# Mutating a minibinder against delta-endotoxin CytB

The target was delta-endotoxin CytB: MANQKSTKFDNFSKLPSGLVHTSLEVTKYAGDYLKLEKDKSWYDWKSFKQSLDQYKGDDLTFDKYKEVTIDQHERTVQIMVDQIVKYLVDVLSIALGAAEIKALTATIQATFTTLKEKSSHGWLNFNKSSNGTNSSWEYRIQFAFPNPDIPDYFYALITTIKLEADITDESEWWGLVASSSKNFSAEIKAMELIVKEGFKDPNRK

The starting minibinder was: MSEEREFLVQFLMNMLAQLYSFNRLYEQNPDGEVSEELKEFLEDTKEEFYEILEELLEEFKDDKDSYEIVKIIKEYLEELV

Co-folded model of the target and the binder:
Amino acid sequence: MANQKSTKFDNFSKLPSGLVHTSLEVTKYAGDYLKLEKDKSWYDWKSFKQSLDQYKGDDLTFDKYKEVTIDQHERTVQIMVDQIVKYLVDVLSIALGAAEIKALTATIQATFTTLKEKSSHGWLNFNKSSNGTNSSWEYRIQFAFPNPDIPDYFYALITTIKLEADITDESEWWGLVASSSKNFSAEIKAMELIVKEGFKDPNRK
Amino acid sequence: MSEEREFLVQFLMNMLAQLYSFNRLYEQNPDGEVSEELKEFLEDTKEEFYEILEELLEEFKDDKDSYEIVKIIKEYLEELV
């Protein structure tokens, strides 16, 4: 497999403890922009971007933001996940190896599984929005990738993935891996941030 | 480094990201329309996450790098309590 050539990112699992701390600080910061009303959940990208514009520290820098809508007709959720991953990889400033791509794919698929488990316990689904004939699920998924050339820096990939379909029955959503009976769309919004070790959530310092 | 470890770290960090977001929402409006459901979700999910992290610490007792990462994640989860 020509894409298996070793790179510095083959060592992604060797993330130093300091970068893990800092990655979690980014997670906390970005998490302040989730909004929730009774029947509606969404990520407030506008407010997050405004907060980033006002941030004066040199340890967190906006790099790029991209969004796309992917329409699927009579395809499996697995094919949609593969297309989502392809798009996210294209956003990144760094090349990912096969192991990292597989981990990204598994994380996105696991996000759907985690929501199913919580829904099956009869608890309200805080990621769902509906309008009576259509429903959507918006997931926030974050990743951290070490900078291959500068060990004190990493890239944070902040994403929201909104799946939308003509589905009103929650059980149909949880069968998506095996089902191809509905058209689905995915709205992907992704932001890459350049983060230096030591960044602290400015909203909770 | 195994693919399982890379997947696990990213998965755990994303679970923690969800908990931080919903905990913040609860803190900002503890008497809100969905506050009781949100509180129950936070309590149940924190307990479930603690159980997972404790199992992983035991599993990784001979893998210093993985152990340290899981320990850091557990420290951040404890901040929510």

All structures here were computed, and every verdict on binding came from a prediction about the interface, not from a measurement.

## Step 1: Q10E + S21R

Both positions lay in binder helix 1. Q10 touched target F12 and hydrogen-bonded to the backbone of A144, while S21 sat against target G31 and L34, hydrogen-bonding to the G31 backbone and to R140.

The pair was predicted to destabilize the complex severely, and no reliable binding mode emerged. Arginine probably crowded the serine's site and put a positive charge beside target R140, though Q10E may share the blame. The starting design remained the incumbent.

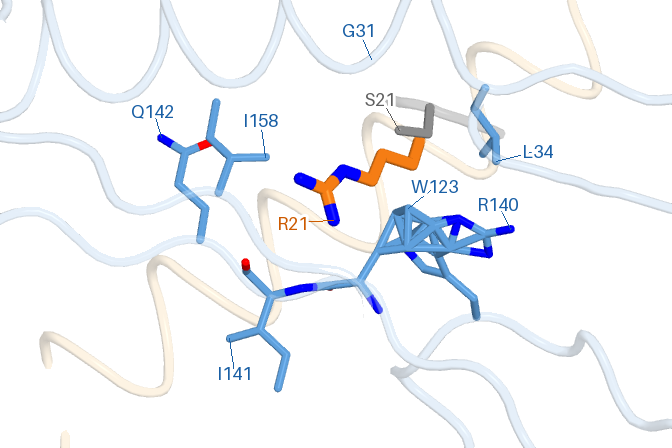
S21R near target G31, L34 and R140, with the old side chain in gray, the new one in orange and target residues in blue. Only one of the repeated predictions is pictured each time, with dashes for its possible hydrogen bonds; the text follows the consensus of the predictions, so the two can differ.

## Step 2: L38F

L38, in binder helix 2, rested on target F126. Predicted affinity fell with phenylalanine, and the mutation was dropped. The ring found no lasting contact with the target, suggesting that leucine's shape mattered more than extra hydrophobic bulk.

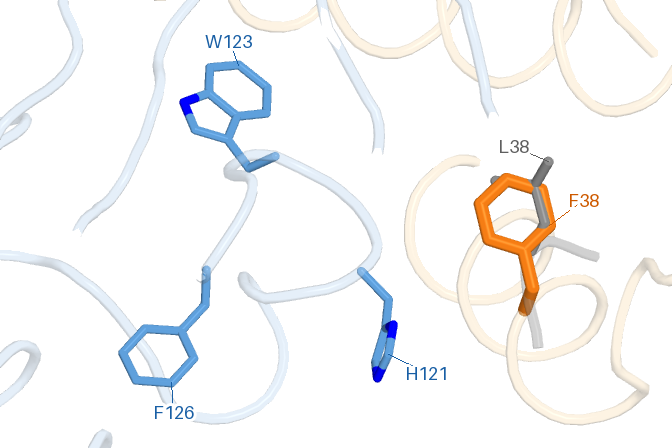
L38F with target H121, W123 and F126.

## Step 3: N14S + F22K + E48Q

In binder helix 1, N14 lay against target I141 and Q142, hydrogen-bonding to the latter's backbone, and F22 touched target L34 and F126. Binder E48, in helix 2, formed a salt bridge with target K118.

The predicted effect was negative, so the incumbent stayed. Binder S14 and K22 only grazed the target, and Q48 lost the salt bridge. Serine was probably too short for the backbone bond and lysine a poor substitute for a ring, but the losses could not be separated.

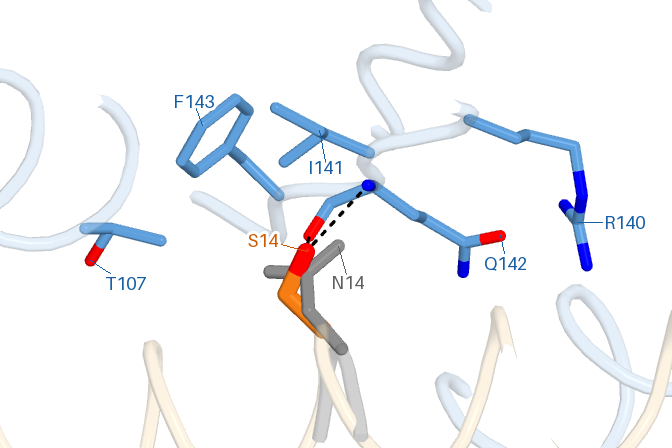
N14S beside target I141, Q142 and F143.

## Step 4: E33M + E37P + E75A

Binder loop residue E33 touched target K38. E37 in helix 2 and E75 in helix 3 merely brushed target F126 and H21, respectively.

This set was expected to reduce affinity and was discarded. None of the replacements held a target contact. Removing an acid near a lysine may have hurt, as may placing proline, which lacks a backbone NH, in a helix.

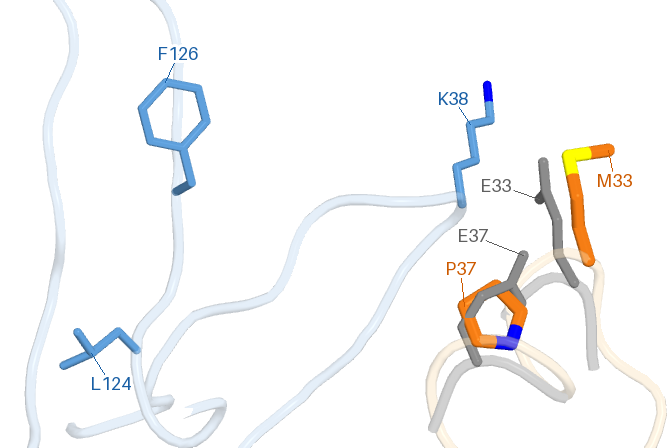
E37P and E33M with target K38, L124 and F126.

## Step 5: A17R

A17, in binder helix 1, sat against target T27, and its backbone hydrogen-bonded to target R140. Arginine was predicted to be very harmful and was rejected. The binder could no longer be placed with confidence. Such a close backbone approach likely left no room for a long side chain, particularly one sharing the charge of R140.

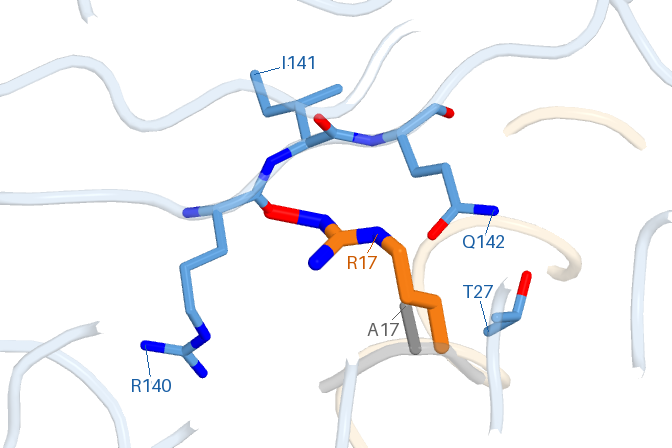
A17R with target T27, R140, I141 and Q142.

## Step 6: I72A

From binder helix 3, I72 covered target helix residues S17, V20 and H21. With alanine, predicted affinity fell steeply, and isoleucine was retained. Only the contact with target H21 survived, so the methyl group apparently left a gap where the branched side chain had buried nonpolar surface.

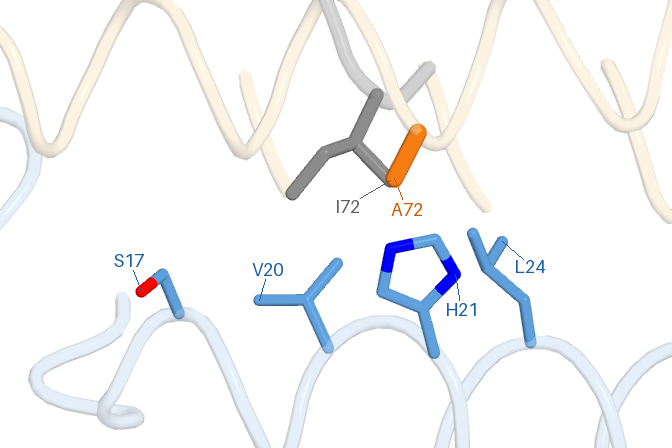
I72A facing target S17, V20, H21 and L24.

## Step 7: E33K

This mutation reversed the charge of binder E33, the loop residue touching target K38. It was predicted to destabilize the complex and was not kept. The new lysine made no consistent target contact, plausibly because the two positive charges repelled each other.

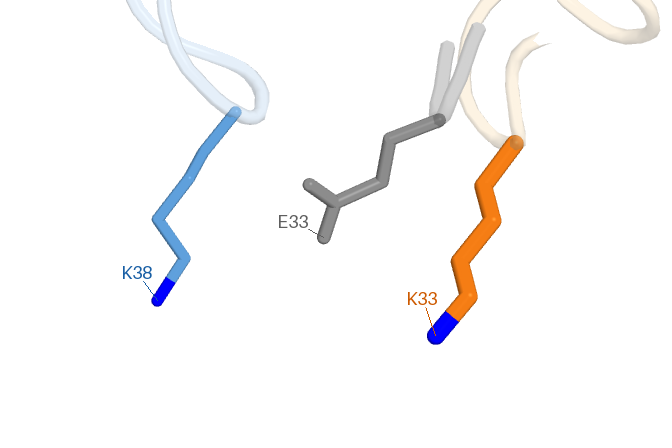
E33K and target K38.

## Step 8: E37Y

E37, in binder helix 2, had only a glancing contact with target F126. The predicted effect of tyrosine was negative, leaving the incumbent in place. The ring just skimmed target H121. Trading one marginal contact for another did not explain the decline.

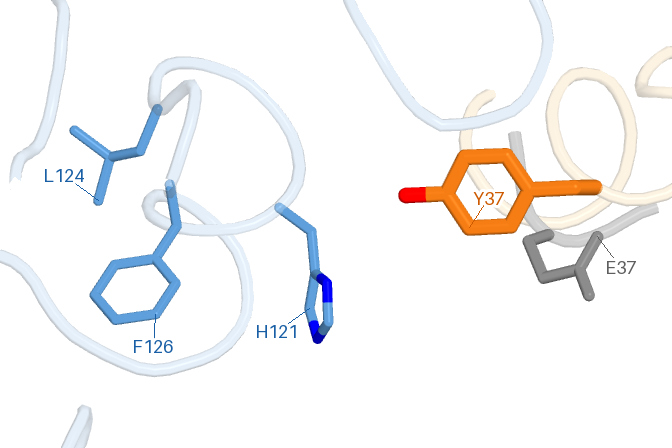
E37Y near target H121, L124 and F126.

## Step 9: F11L + I69M

F11 in binder helix 1 leaned on target A110, and I69 in helix 3 on target V20. Together the mutations were predicted to be harmless, but with no gain they were not adopted.

Leucine scarcely reached target A110, while methionine moved to target S13, K14 and L15. Binder E3 also lost its packing against target K102. Either these contacts mattered little or the gains and losses cancelled.

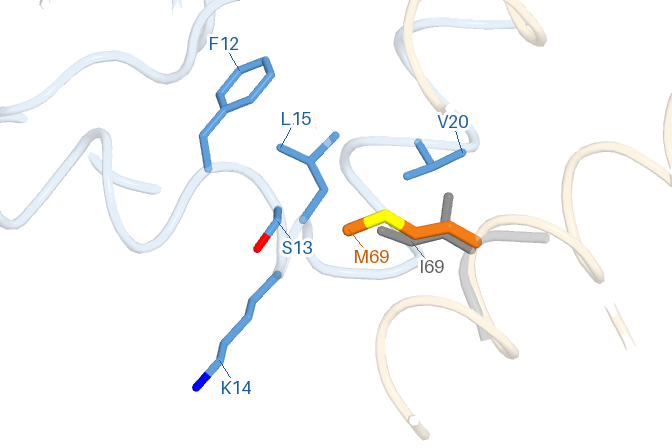
I69M with target S13, K14, L15 and V20.

## Step 10: Q10F + A17G + F22Y

All three sites were in binder helix 1. Q10 touched target F12 and bonded to the A144 backbone, A17 met target T27 and R140, and F22 lay on target L34 and F126.

Predicted affinity rose, and this triple mutant became the incumbent. Binder F10 nestled among target F12, T107, I141 and F143, a largely nonpolar patch suited to a ring. G17 kept the backbone bond to target R140, and Y22 stayed on target L34 while adding a hydrogen bond to target S41. These gains presumably outweighed the loss of the A144 bond and of binder E3's salt bridge to target K102, although no single mutation could be credited.

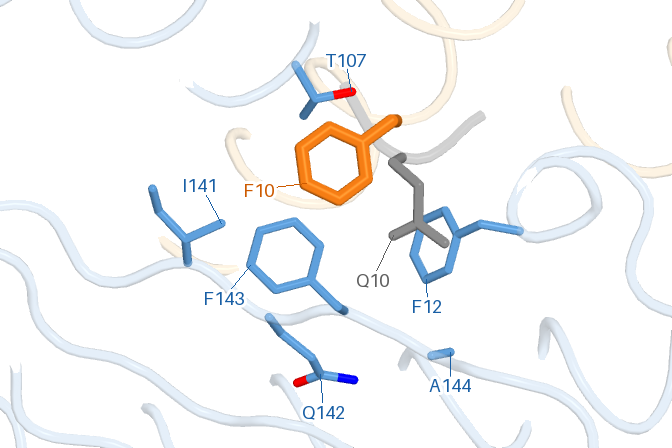
Q10F among target F12, T107, I141 and F143.

## Step 11: E37N + L38P

In the new incumbent, helix 2 residue E37 brushed target H121 and its neighbor L38 touched target L36. The pair was expected to reduce affinity greatly and was set aside. Neither new residue held on to the target, and the binder shifted. Proline distorting the helix and removing the leucine contact seemed the likeliest cause, though it was not tested alone.

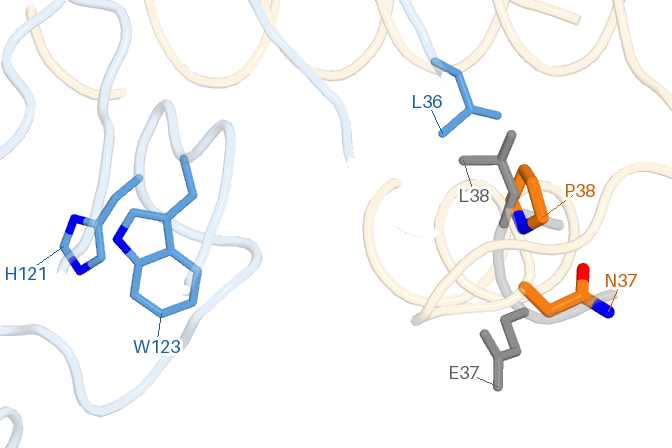
L38P and E37N with target L36, H121 and W123.

## Step 12: Y22N

Y22, in binder helix 1, rested on target L34 and hydrogen-bonded to target S41. Asparagine was predicted to destabilize the complex strongly, so tyrosine stayed.

The shorter side chain lost both contacts and only grazed target H121 and G122, while binder F10 came away from target I141. Polarity evidently could not substitute for the reach and flat surface of an aromatic ring.

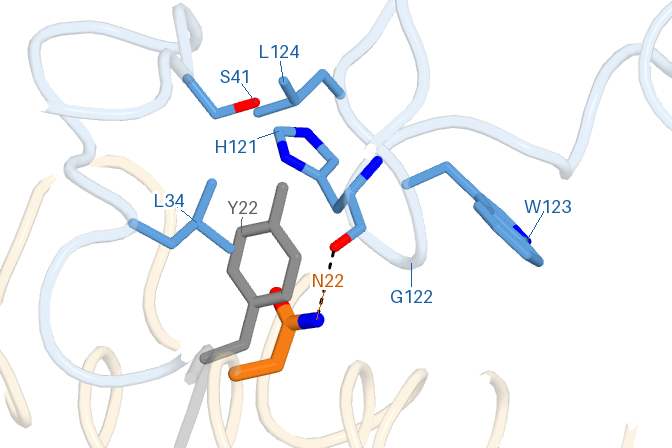
Y22N with target L34, S41, H121 and G122.

## Step 13: F41Y + I72W

F41 in binder helix 2 had no persistent target contact at this stage, whereas I72 in helix 3 still covered target S17, V20 and H21. The predicted effect was strongly negative, and both mutations were dropped.

Binder Y41 reached target H121, G122 and W123, and W72 touched target V20 and H21, hydrogen-bonding to the histidine. However, binder Y76 lost its backbone bond to target H21 and its packing on H21 and E25. The bulky tryptophan may have displaced this neighbor, although F41Y could also have contributed.

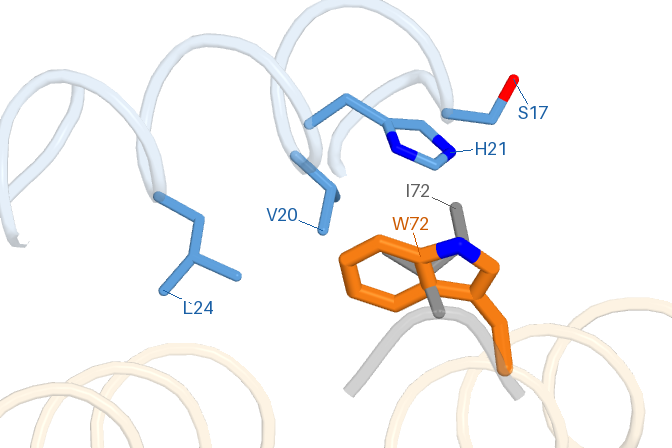
I72W against target S17, V20, H21 and L24.

## Step 14: E33D

Binder loop residue E33 was by now only lightly touching target K38. Aspartate left predicted affinity about level, and the incumbent stood. It made no steady target contact, yet was tolerated where lysine had not been. That suggested charge mattered more here than direct packing.

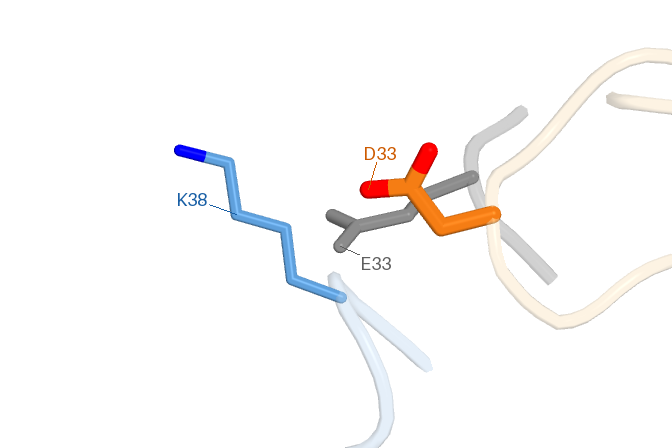
E33D and target K38.

## Step 15: V34I + E37Q + E79D

Binder loop residue V34 touched target L36 and K38. E37 in helix 2 skimmed target H121, and E79 in helix 3 skimmed target K28 and R204.

The combination was predicted to be harmless but no better, and was not carried forward. Binder I34 held only target L36, Q37 picked up target W123, and D79 lost touch. Conservative changes at these mostly peripheral sites probably altered little overall.

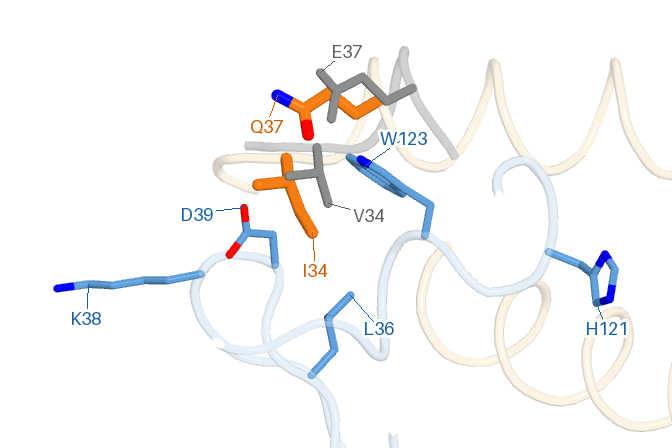
V34I and E37Q with target L36, K38, H121 and W123.

## Step 16: F7L + F10G + Y22L

These mutations replaced three rings in binder helix 1. F7 touched target T107, F10 sat among target F12, T107, I141 and F143, and Y22 engaged target L34 and S41.

Predicted affinity fell sharply, and the incumbent was kept. The binder shifted, with L7 settling on target F9 and A106 while G10 and L22 made only faint contacts. Losing so much aromatic surface was the probable cause, but each ring's share was unknown.

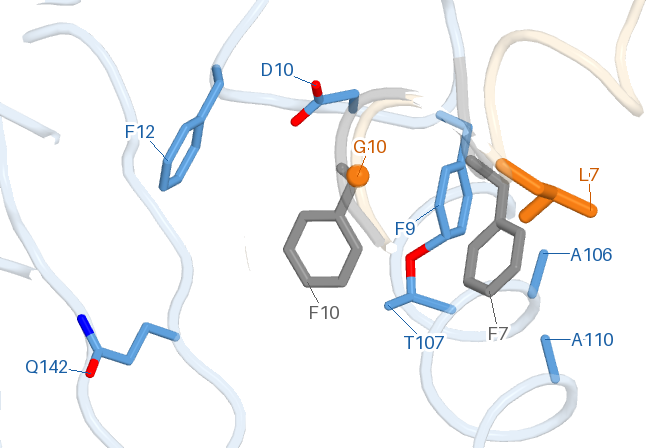
F10G and F7L with target F9, F12, A106 and T107.

## Step 17: L16F + Q18E

In binder helix 1, L16 touched target L24, and Q18 lay loosely near target L34, L124 and R140. The pair was expected to enhance affinity and became the incumbent.

Binder F16 spread across target L24, T27 and K28, while E18 touched target W123 and formed a salt bridge with R140. The binder also repositioned, and its Y20 gained a hydrogen bond to target D32. Broader packing and complementary charge were both plausible contributors, and neither was isolated.

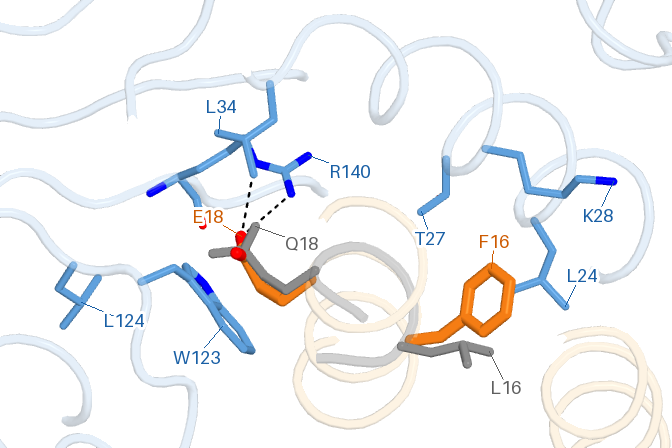
Q18E and L16F with target L24, T27, K28, W123 and R140.

## Step 18: E6I

E6, early in binder helix 1, now touched target N11, E100 and A103, which put two negative charges close together. Isoleucine was predicted to stabilize the complex and was kept.

It lay against target A99, E100 and A103, likely relieving the repulsion and giving the alanines a nonpolar partner. The binder moved again, so its M13 met target Q142 and its V34 met target W123, while its R5 and L8 left target F9.

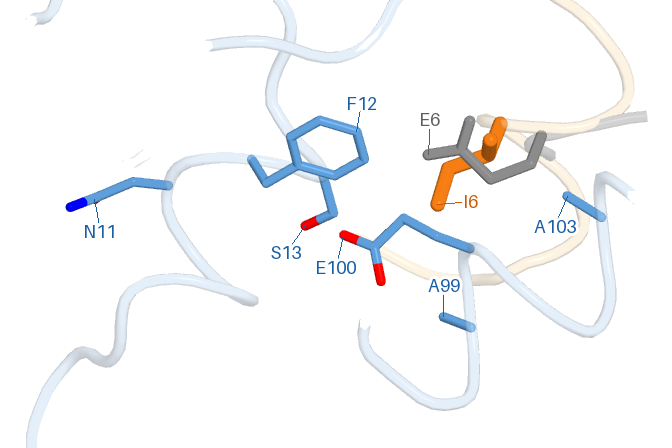
E6I with target N11, A99, E100 and A103.

## The resulting design and what the target wants

The best design overall carried E6I + Q10F + L16F + A17G + Q18E + F22Y. Its interface was modelled with confidence, and its predicted affinity was far above that of the start.

Its sequence was: MSEERIFLVFFLMNMFGELYSYNRLYEQNPDGEVSEELKEFLEDTKEEFYEILEELLEEFKDDKDSYEIVKIIKEYLEELV

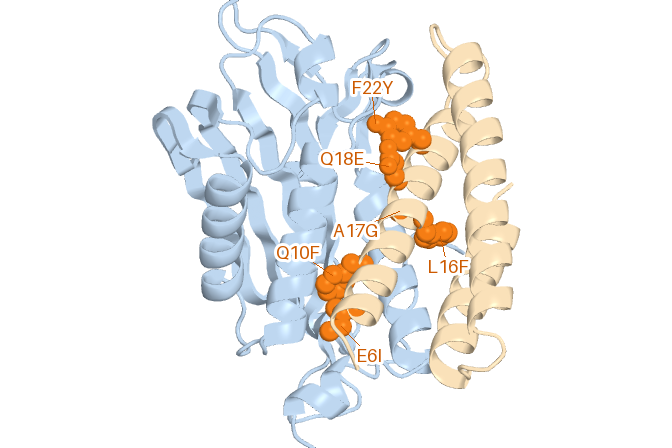
The whole final complex, with the target in pale blue, the binder in pale orange and side chains differing from the start as orange spheres.

Binder helix 1 carried most of the interface. The predictions favored a nonpolar residue at position 6 beside target E100, a tiny one at 17 near target R140, and an aromatic at 22 on target L34. Phenylalanine at 10, finally against target A103, F143 and F145, and at 16, against target L24 and K28, also appeared favorable, though both arrived with other mutations. So did E18, whose salt bridge was not a steady feature of the final model. Binder N14 and S21 kept their hydrogen bonds to the target backbone and looked worth preserving.

Elsewhere on the binder, the predictions favored an acid at 33, leucine at 38, and a medium-sized hydrophobe at 72 that left Y76 room to bond with target H21 and E25. They argued against arginine or lysine facing target R140 or K38, and against stripping the rings from helix 1. Proline in helix 2 and tryptophan at 72 also looked risky, although each was tried only in combination.